The target was a DUF5020 family protein from Bacteroidota.

Target sequence: MFARVLGIMAMFLLGSIANAQSVEAYLGHKRAGVDLMWFKNVKNAQEQRTPFLFFSRTRSSTDYDNSPTAFGSTNAISYNFKNGLGLVVVGSFLNAGFTPKTGLQWVKMKDNFLFFGWLVADLTEKGSIETFGLFRYQPKINKKWKGFGQAELFPVYNPTTKTWNLTQRLRLGAKHRAWAVGLMMDLNQTGRDRLTQTNNWGGFLRYDF

Starting minibinder: GDDDDKADKIDEETKKKVEPIFLKAAIRISELVFEAYEDGNEKELPDEVLKVQLDAIAEALKVIIKAAEDN

Computed backbone of the complex, before any changes:
């Protein structure tokens, strides 16, 4: 029953005009992963753009040795004012369960430039505060090639446990037609008083559709 | 030039074939997530999600390669 309701809701998303979708695979020295990302501006029945933006991202990753696969599925809908600020509701499904969040969003999209992010609070009794920032820059090099630069910042603070979870993800490469390829670096710091850092360096391949 | 315009058209046609593959995967992932939470079988969910993603990537690559071979 519930799975069919989700299938119906996904059909409503199919009726939206997509602004950008991508799939990325990366191979780092410790960890490999896959990342499927959607940005969709919602249109009404008259094909007119509304202030609503749908964001969806599913990531999966695993260590080469023997770790369990980690995943996250994050879905958000927002109402955005003309200046790029907006109100957002975020639902995240992670290995640890579901987390609803709400707060403020920003989005600015120009020709080869994207700023997107939010400042949200976890609606559960645990009460984490989360900031997300995504910055992408794709300068034209010539008729066939663009540069590709992307940075993500993802600090999360839980005031109940007084723990930080800080993530930085960097991509630097080149884009030809729908494909981007380059170097990746993912950093994560977690803890209370002392932060333990992990990192993952390698390459990525991305297809924009 | 003409080669750039042809490549753009091929890319757009290819994207139209690829998008449904990943949409179907997204629907399947949503089904898996809710079935797992309903049944309480959350330990296998990450591997199932990854498999759906990898299967969709493989299917999309076949479409992309065929488009390149045909043109």
């Amino acid at each position: 029953m519930f799975a069919r309701v989700l299938g119906i809701m996904a059909m409503f998303l199919l009726g939206s005009i997509a602004n950008a979708q991508s799939v990325e695979a990366y191979l780092g020295h410790k960890r490999a992963g896959v990342d499927l990302m959607w940005f969709k501006n919602v249109k009404n029945a008259q094909e007119q753009r509304t202030p609503f933006l749908f964001f969806s991202r599913t990531r999966s990753s695993t260590d080469y040795d023997n770790s369990p696969t980690a995943f996250g599925s994050t879905n958000a809908i927002s109402y955005n004012f003309k200046n790029g600020l907006g109100l957002v509701v975020v639902g995240s499904f992670l290995n640890a369960g579901f987390t609803p969040k709400t707060g403020l969003q920003w989005v600015k999209m120009k020709d080869n430039f994207l700023f997107f992010g939010w400042l949200v609070a976890d609606l559960t009794e645990k009460g984490s505060i989360e900031t997300f920032g995504l910055f992408r820059y794709q300068p034209k090099i010539n008729k066939k090639w663009k540069g590709f630069g992307q940075a993500e910042l993802f600090p999360v603070y839980n005031p109940t446990t007084k723990t930080w979870n800080l993530t930085q993800r960097l991509r630097l490469g080149a884009k030809h037609r729908a494909w981007a390829v380059g170097l990746m670096m993912d950093l994560n710091q977690t803890g209370r008083d002392r932060l333990t850092q992990t990192n993952n360096w390698g390459g990525f391949l991305r297809y924009d559709f | 030039g003409d080669d750039d315009d042809k490549a753009d058209k091929i890319d757009e046609e290819t994207k139209k074939k690829v998008e449904p593959i990943f949409l179907k995967a997204a629907i399947r992932i949503s089904e898996l997530v809710f079935e797992a939470y309903e049944d309480g079988n959350e330990k296998e969910l990450p591997d199932e999600v990854l498999k759906v993603q990898l299967d969709a990537i493989a299917e999309a690559l076949k479409v992309i390669i065929k488009a390149a071979e045909d043109n």

All structures and binding effects were computed rather than measured, and could be mistaken.

In trial 1, introducing G1D+V49Y into the starting design, the first parent, produced a predicted loss in binding. Y49 kept valine's contact with target F71, reached T58 and S73, and hydrogen-bonded to the target backbone, but binder D47 lost its hydrogen bond to target T69. Position 1 stayed peripheral. Neither mutation could be blamed alone.

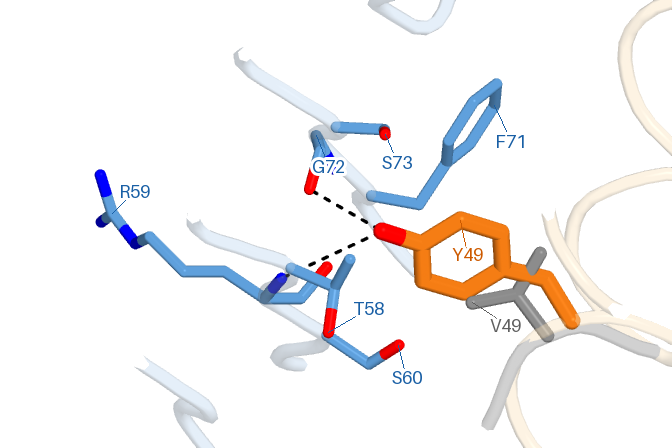
V49Y beside target T58, F71 and S73, with the old side chain gray, the new one orange and target residues blue. Each close-up shows one of several predicted models, with close polar atoms joined by dashes; the discussion ignores those that don't recur across predictions.

The V49S variant of trial 2 looked like a far worse binder than the parent in the predictions. Valine, on helix 2, had rested against target F71, whereas serine left no reliably modelled complex. That aromatic ring probably needed a nonpolar partner.

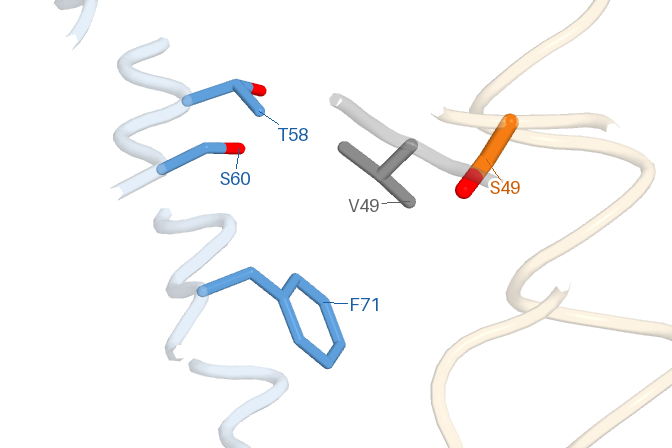
V49S laid onto the parent's pose, near target T58, S60 and F71.

In trial 3, the D11V variant's predicted bond with the target was stronger than the parent's. This helix 1 position gave up its salt bridge to target R177 but still packed against it. Binder D8 took over the bridge, and binder L23 met target W38. Valine may have suited the arginine's aliphatic stem while D8 satisfied its charge. D11V was carried forward.

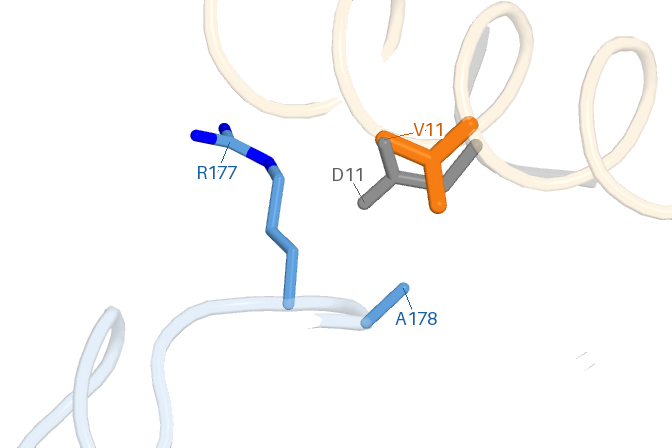
D11V beside target R177 and A178.

With L23F in place in trial 4, the binder was predicted to roughly match the parent. The ring kept contact with target W38 and exchanged target M11 for A10 and L14, apparently an even trade of hydrophobic surfaces. Leucine was retained.

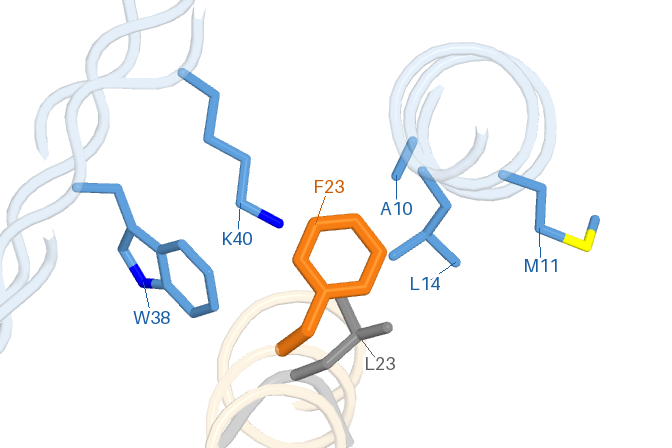
L23F among target A10, M11, L14 and W38.

In trial 5, K15I sharply decreased the binder's predicted affinity. Lysine had lain against target A178 and F209, and the variant could not be placed with confidence. A long, flexible side chain may have fitted there better than a branched hydrophobic one.

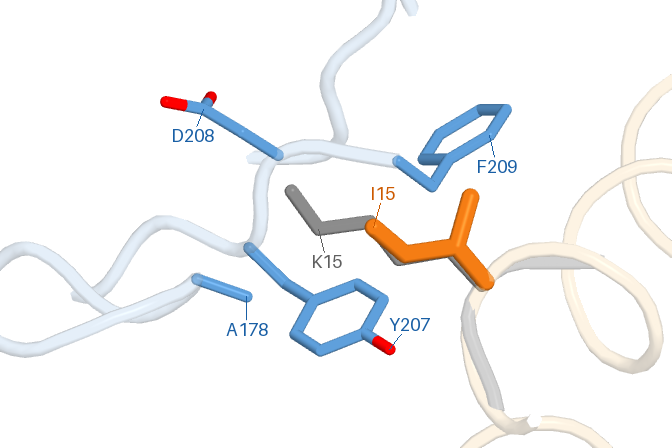
K15I laid onto the parent's pose, near target A178 and F209.

E19F+N41D, in trial 6, produced far looser predicted binding than the parent, with no dependable pose. Binder E19 had packed against target W38 and F209 and formed a salt bridge with K40, while binder N41 sat in a loop without steady contact. Losing the bridge was a plausible cause, though the mutations were not separated.

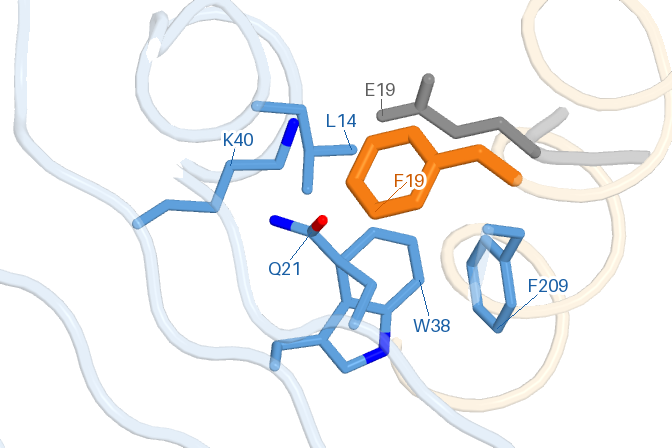
E19F laid onto the parent's pose, near target W38, K40 and F209.

Introduced into the parent in trial 7, A26L+Q53Y produced a large predicted loss in binding. L26, like alanine, only grazed the target. Y53 spread onto target L36 and R59 and kept a hydrogen bond to the T58 backbone, but lost glutamine's bond to S60. That bond may have mattered, but the otherwise broader contacts did not explain so large a loss.

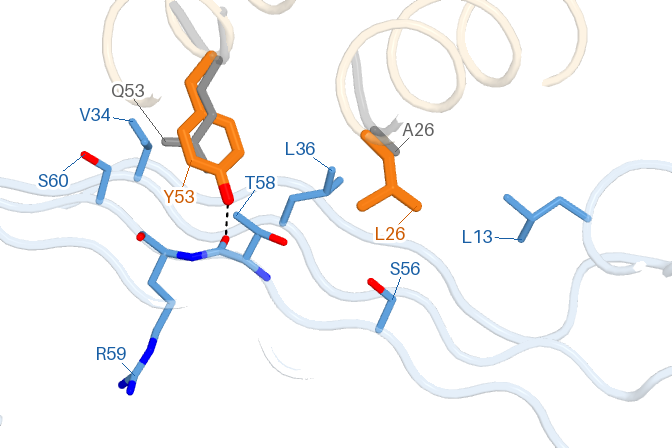
A26L+Q53Y among target V34, L36, S56, T58, R59 and S60.

The V11E+V18W variant of trial 8 looked, as modelled, like a much worse binder than the parent, and its placement was uncertain. Binder V11 had touched target R177, and V18 had nestled against target Y207 and F209. Tryptophan may have crowded those rings, although the return of an acid at position 11 could also have contributed.

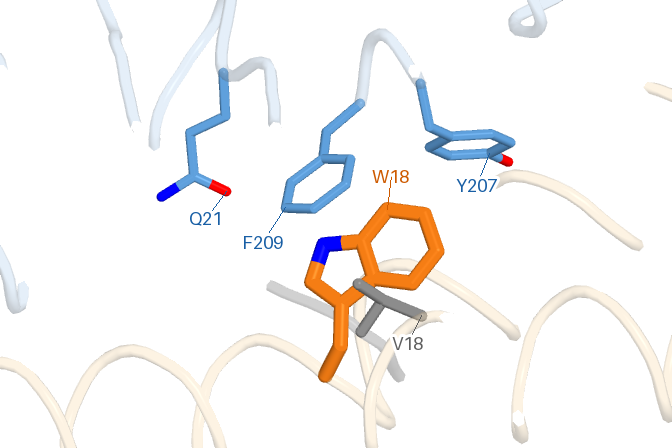
V18W beside target Q21, Y207 and F209.

In trial 9, the F34W+I57Y variant's computed bond with the target was far weaker than the parent's. Position 34 made no lasting contact either way. Y57 kept isoleucine's contacts with target V23 and V34 and added hydrogen bonds to the backbone of E24 and D35, so the contacts left the decline unexplained.

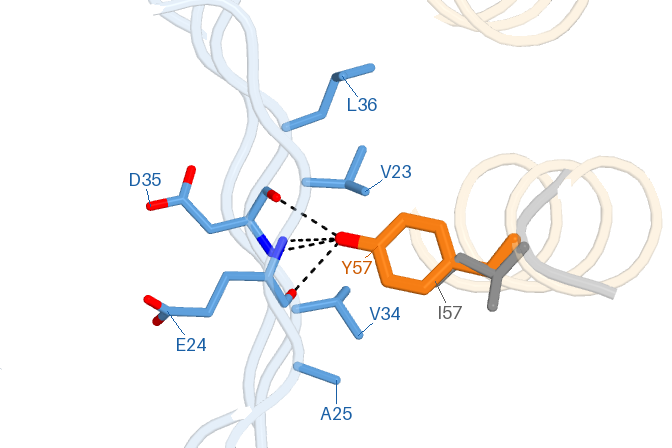
I57Y beside target V23, E24, V34 and D35.

With L54F in place in trial 10, the binder was predicted to underperform the parent by a wide margin. Leucine had only brushed target V34, and phenylalanine made no steady contact. So small a difference hardly explained the result; the ring may have disturbed the binder's own packing.

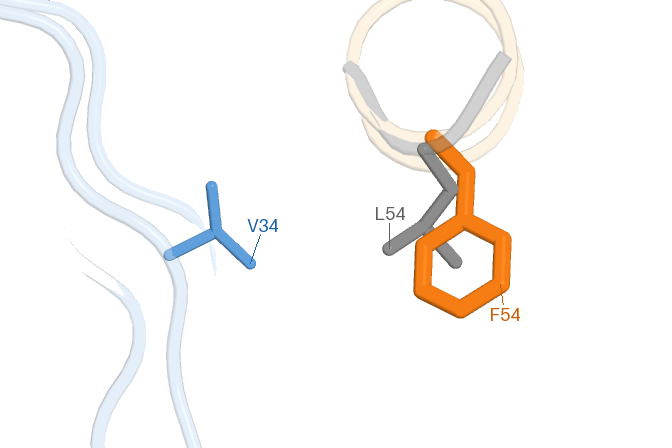
L54F near target V34.

In trial 11, V33S increased the binder's predicted affinity. Both side chains packed against target F93 from helix 1, so the contacts offered no explanation, although a smaller or more polar residue may have sat more easily beside the ring. V33S joined D11V in the parent.

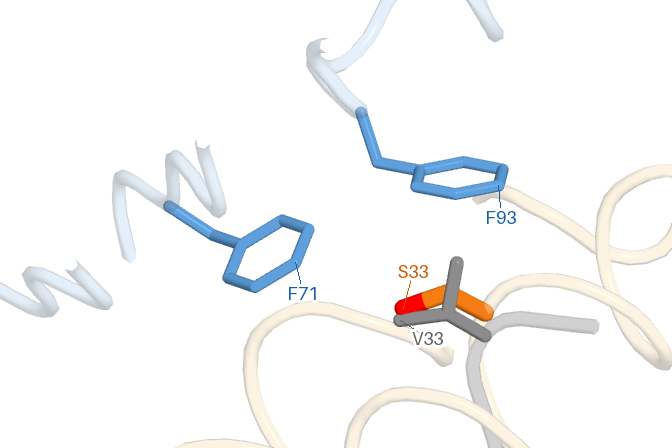
V33S beside target F71 and F93.

R28L+V49I, in trial 12, produced looser predicted binding than the parent. Position 28 had no steady target contact before or after, and I49 met target F71 as valine had. Extra bulk at 49 would fit the earlier tyrosine result, but each came with another mutation.

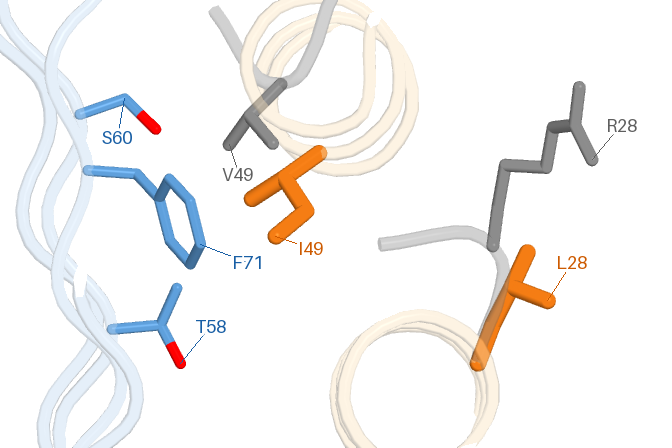
R28L+V49I, with target T58, S60 and F71.

Introduced into the parent in trial 13, S30W produced a large predicted loss in binding. Serine had made no consistent target contact, and tryptophan left the complex poorly defined. The bulky ring was perhaps hard to accommodate among the parent's neighbouring side chains.

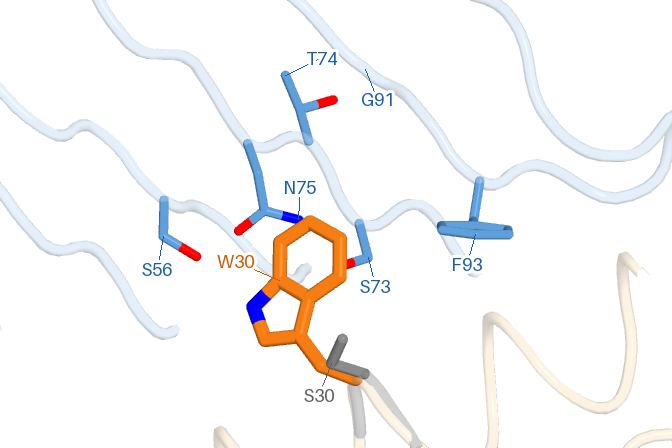
S30W laid onto the parent's pose, near target S56, N75 and F93.

The K15L variant of trial 14 looked like a far worse binder than the parent in the predictions. Lysine had leaned on target F209, and leucine, like isoleucine earlier, gave no trustworthy pose. Hydrophobicity apparently could not replace lysine's reach or charge.

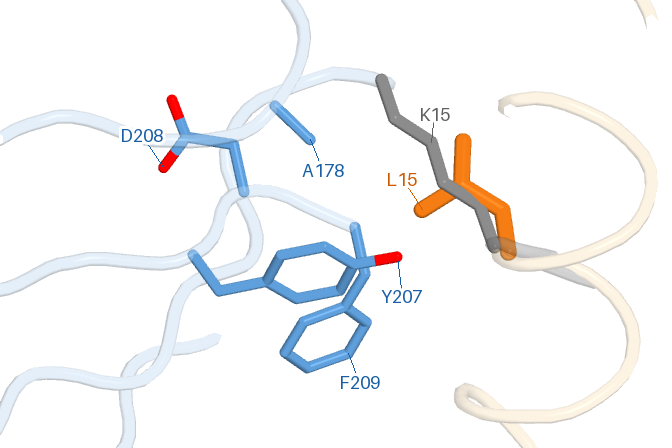
K15L laid onto the parent's pose, near target D208 and F209.

In trial 15, the E19F+D47F variant's predicted bond with the target was far weaker than the parent's, with no settled pose. The mutations removed the carboxylates that had paired with target K40 and hydrogen-bonded to target T69, respectively. Suspicion again fell on E19F, but it was again not isolated.

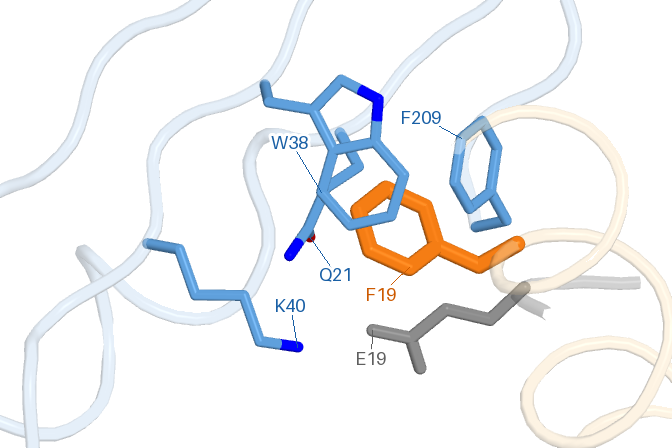
E19F laid onto the parent's pose, near target Q21, W38, K40 and F209.

With V18E in place in trial 16, the binder was predicted to fall far short of the parent and could not be positioned reliably. Valine had packed against target Y207 and F209, where burying a charge was probably costly.

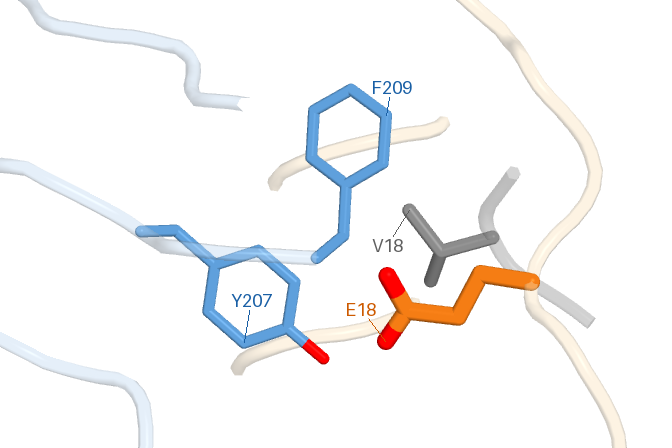
V18E laid onto the parent's pose, near target Y207 and F209.

In trial 17, F22M greatly decreased the binder's expected affinity. Phenylalanine had spanned target V23, L36 and F209, while methionine left the binding mode uncertain. This hydrophobic patch seemed to need a broad, rigid ring.

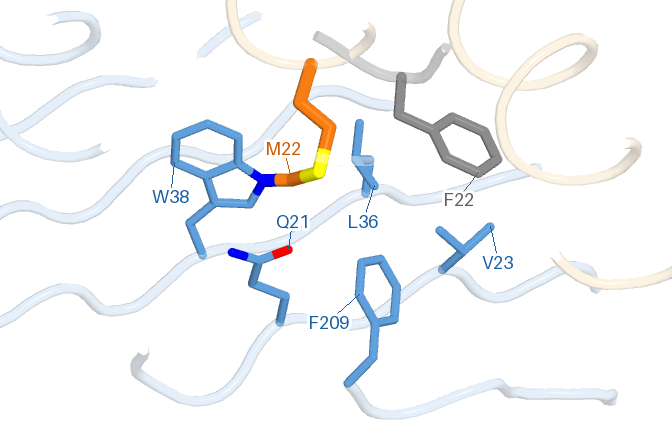
F22M among target V23, L36, W38 and F209.

A26Q+S30W, in trial 18, produced tighter predicted binding than the parent and was kept. Where alanine had skimmed target W38, Q26 packed against L13 and W38 and hydrogen-bonded to W38 and T58. Binder W30 reached target L6, M9, L13 and F54 and hydrogen-bonded to N75. Binder E19, F22 and F34 also gained contacts with target Q21, W38 and V5, respectively. Since S30W alone had fared badly in the same parent, glutamine a helical turn away probably helped seat the ring. A26Q was not tried alone.

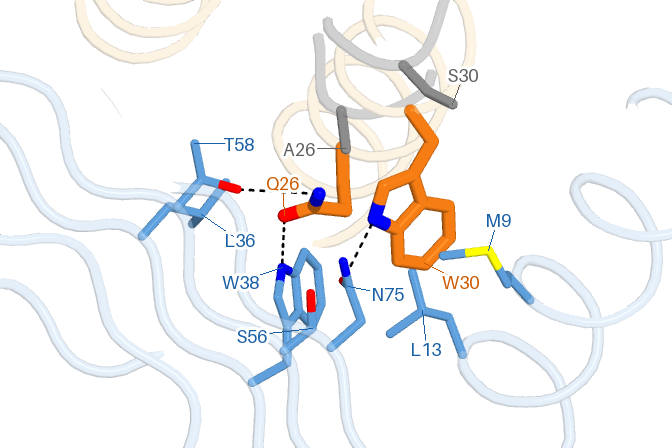
A26Q+S30W among target M9, L13, W38, T58 and N75.

The best design carried D11V+A26Q+S30W+V33S, had a confidently modelled interface, and was predicted to bind far better than the start.

Final sequence: GDDDDKADKIVEETKKKVEPIFLKAQIRIWELSFEAYEDGNEKELPDEVLKVQLDAIAEALKVIIKAAEDN

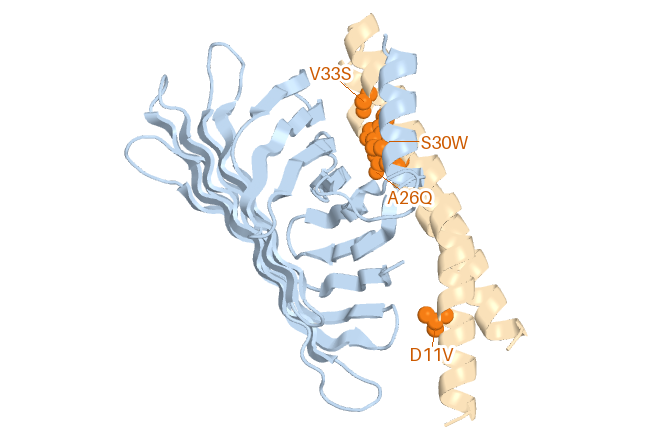
The final complex, with the target pale blue, the binder pale orange and side chains that differ from the start as orange spheres.

The predictions favored a helix 1 with compact nonpolar residues at 11 and 18, facing target R177 and the Y207 and F209 rings respectively, along with lysine at 15 and an aromatic ring at 22. Acids at binder positions 8 and 19 paired with target R177 and K40. Farther along, binder Q26 and W30 together linked the target's helix to its strands, and serine at 33 was preferred to valine beside target F93. On helix 2, the favored design kept V49 against target F71, I57 against target V23 and V34, and hydrogen bonds from D47 and Q53 to target T69 and S60, although 47, 53 and 57 were changed only in paired mutations.

The predictions argued against serine at 49, an acid at 18, branched hydrophobic residues at 15, methionine at 22, phenylalanine at 54, and W30 without Q26. Every variant that put a new aromatic residue on helix 2 was predicted to bind worse, even when it gained contacts.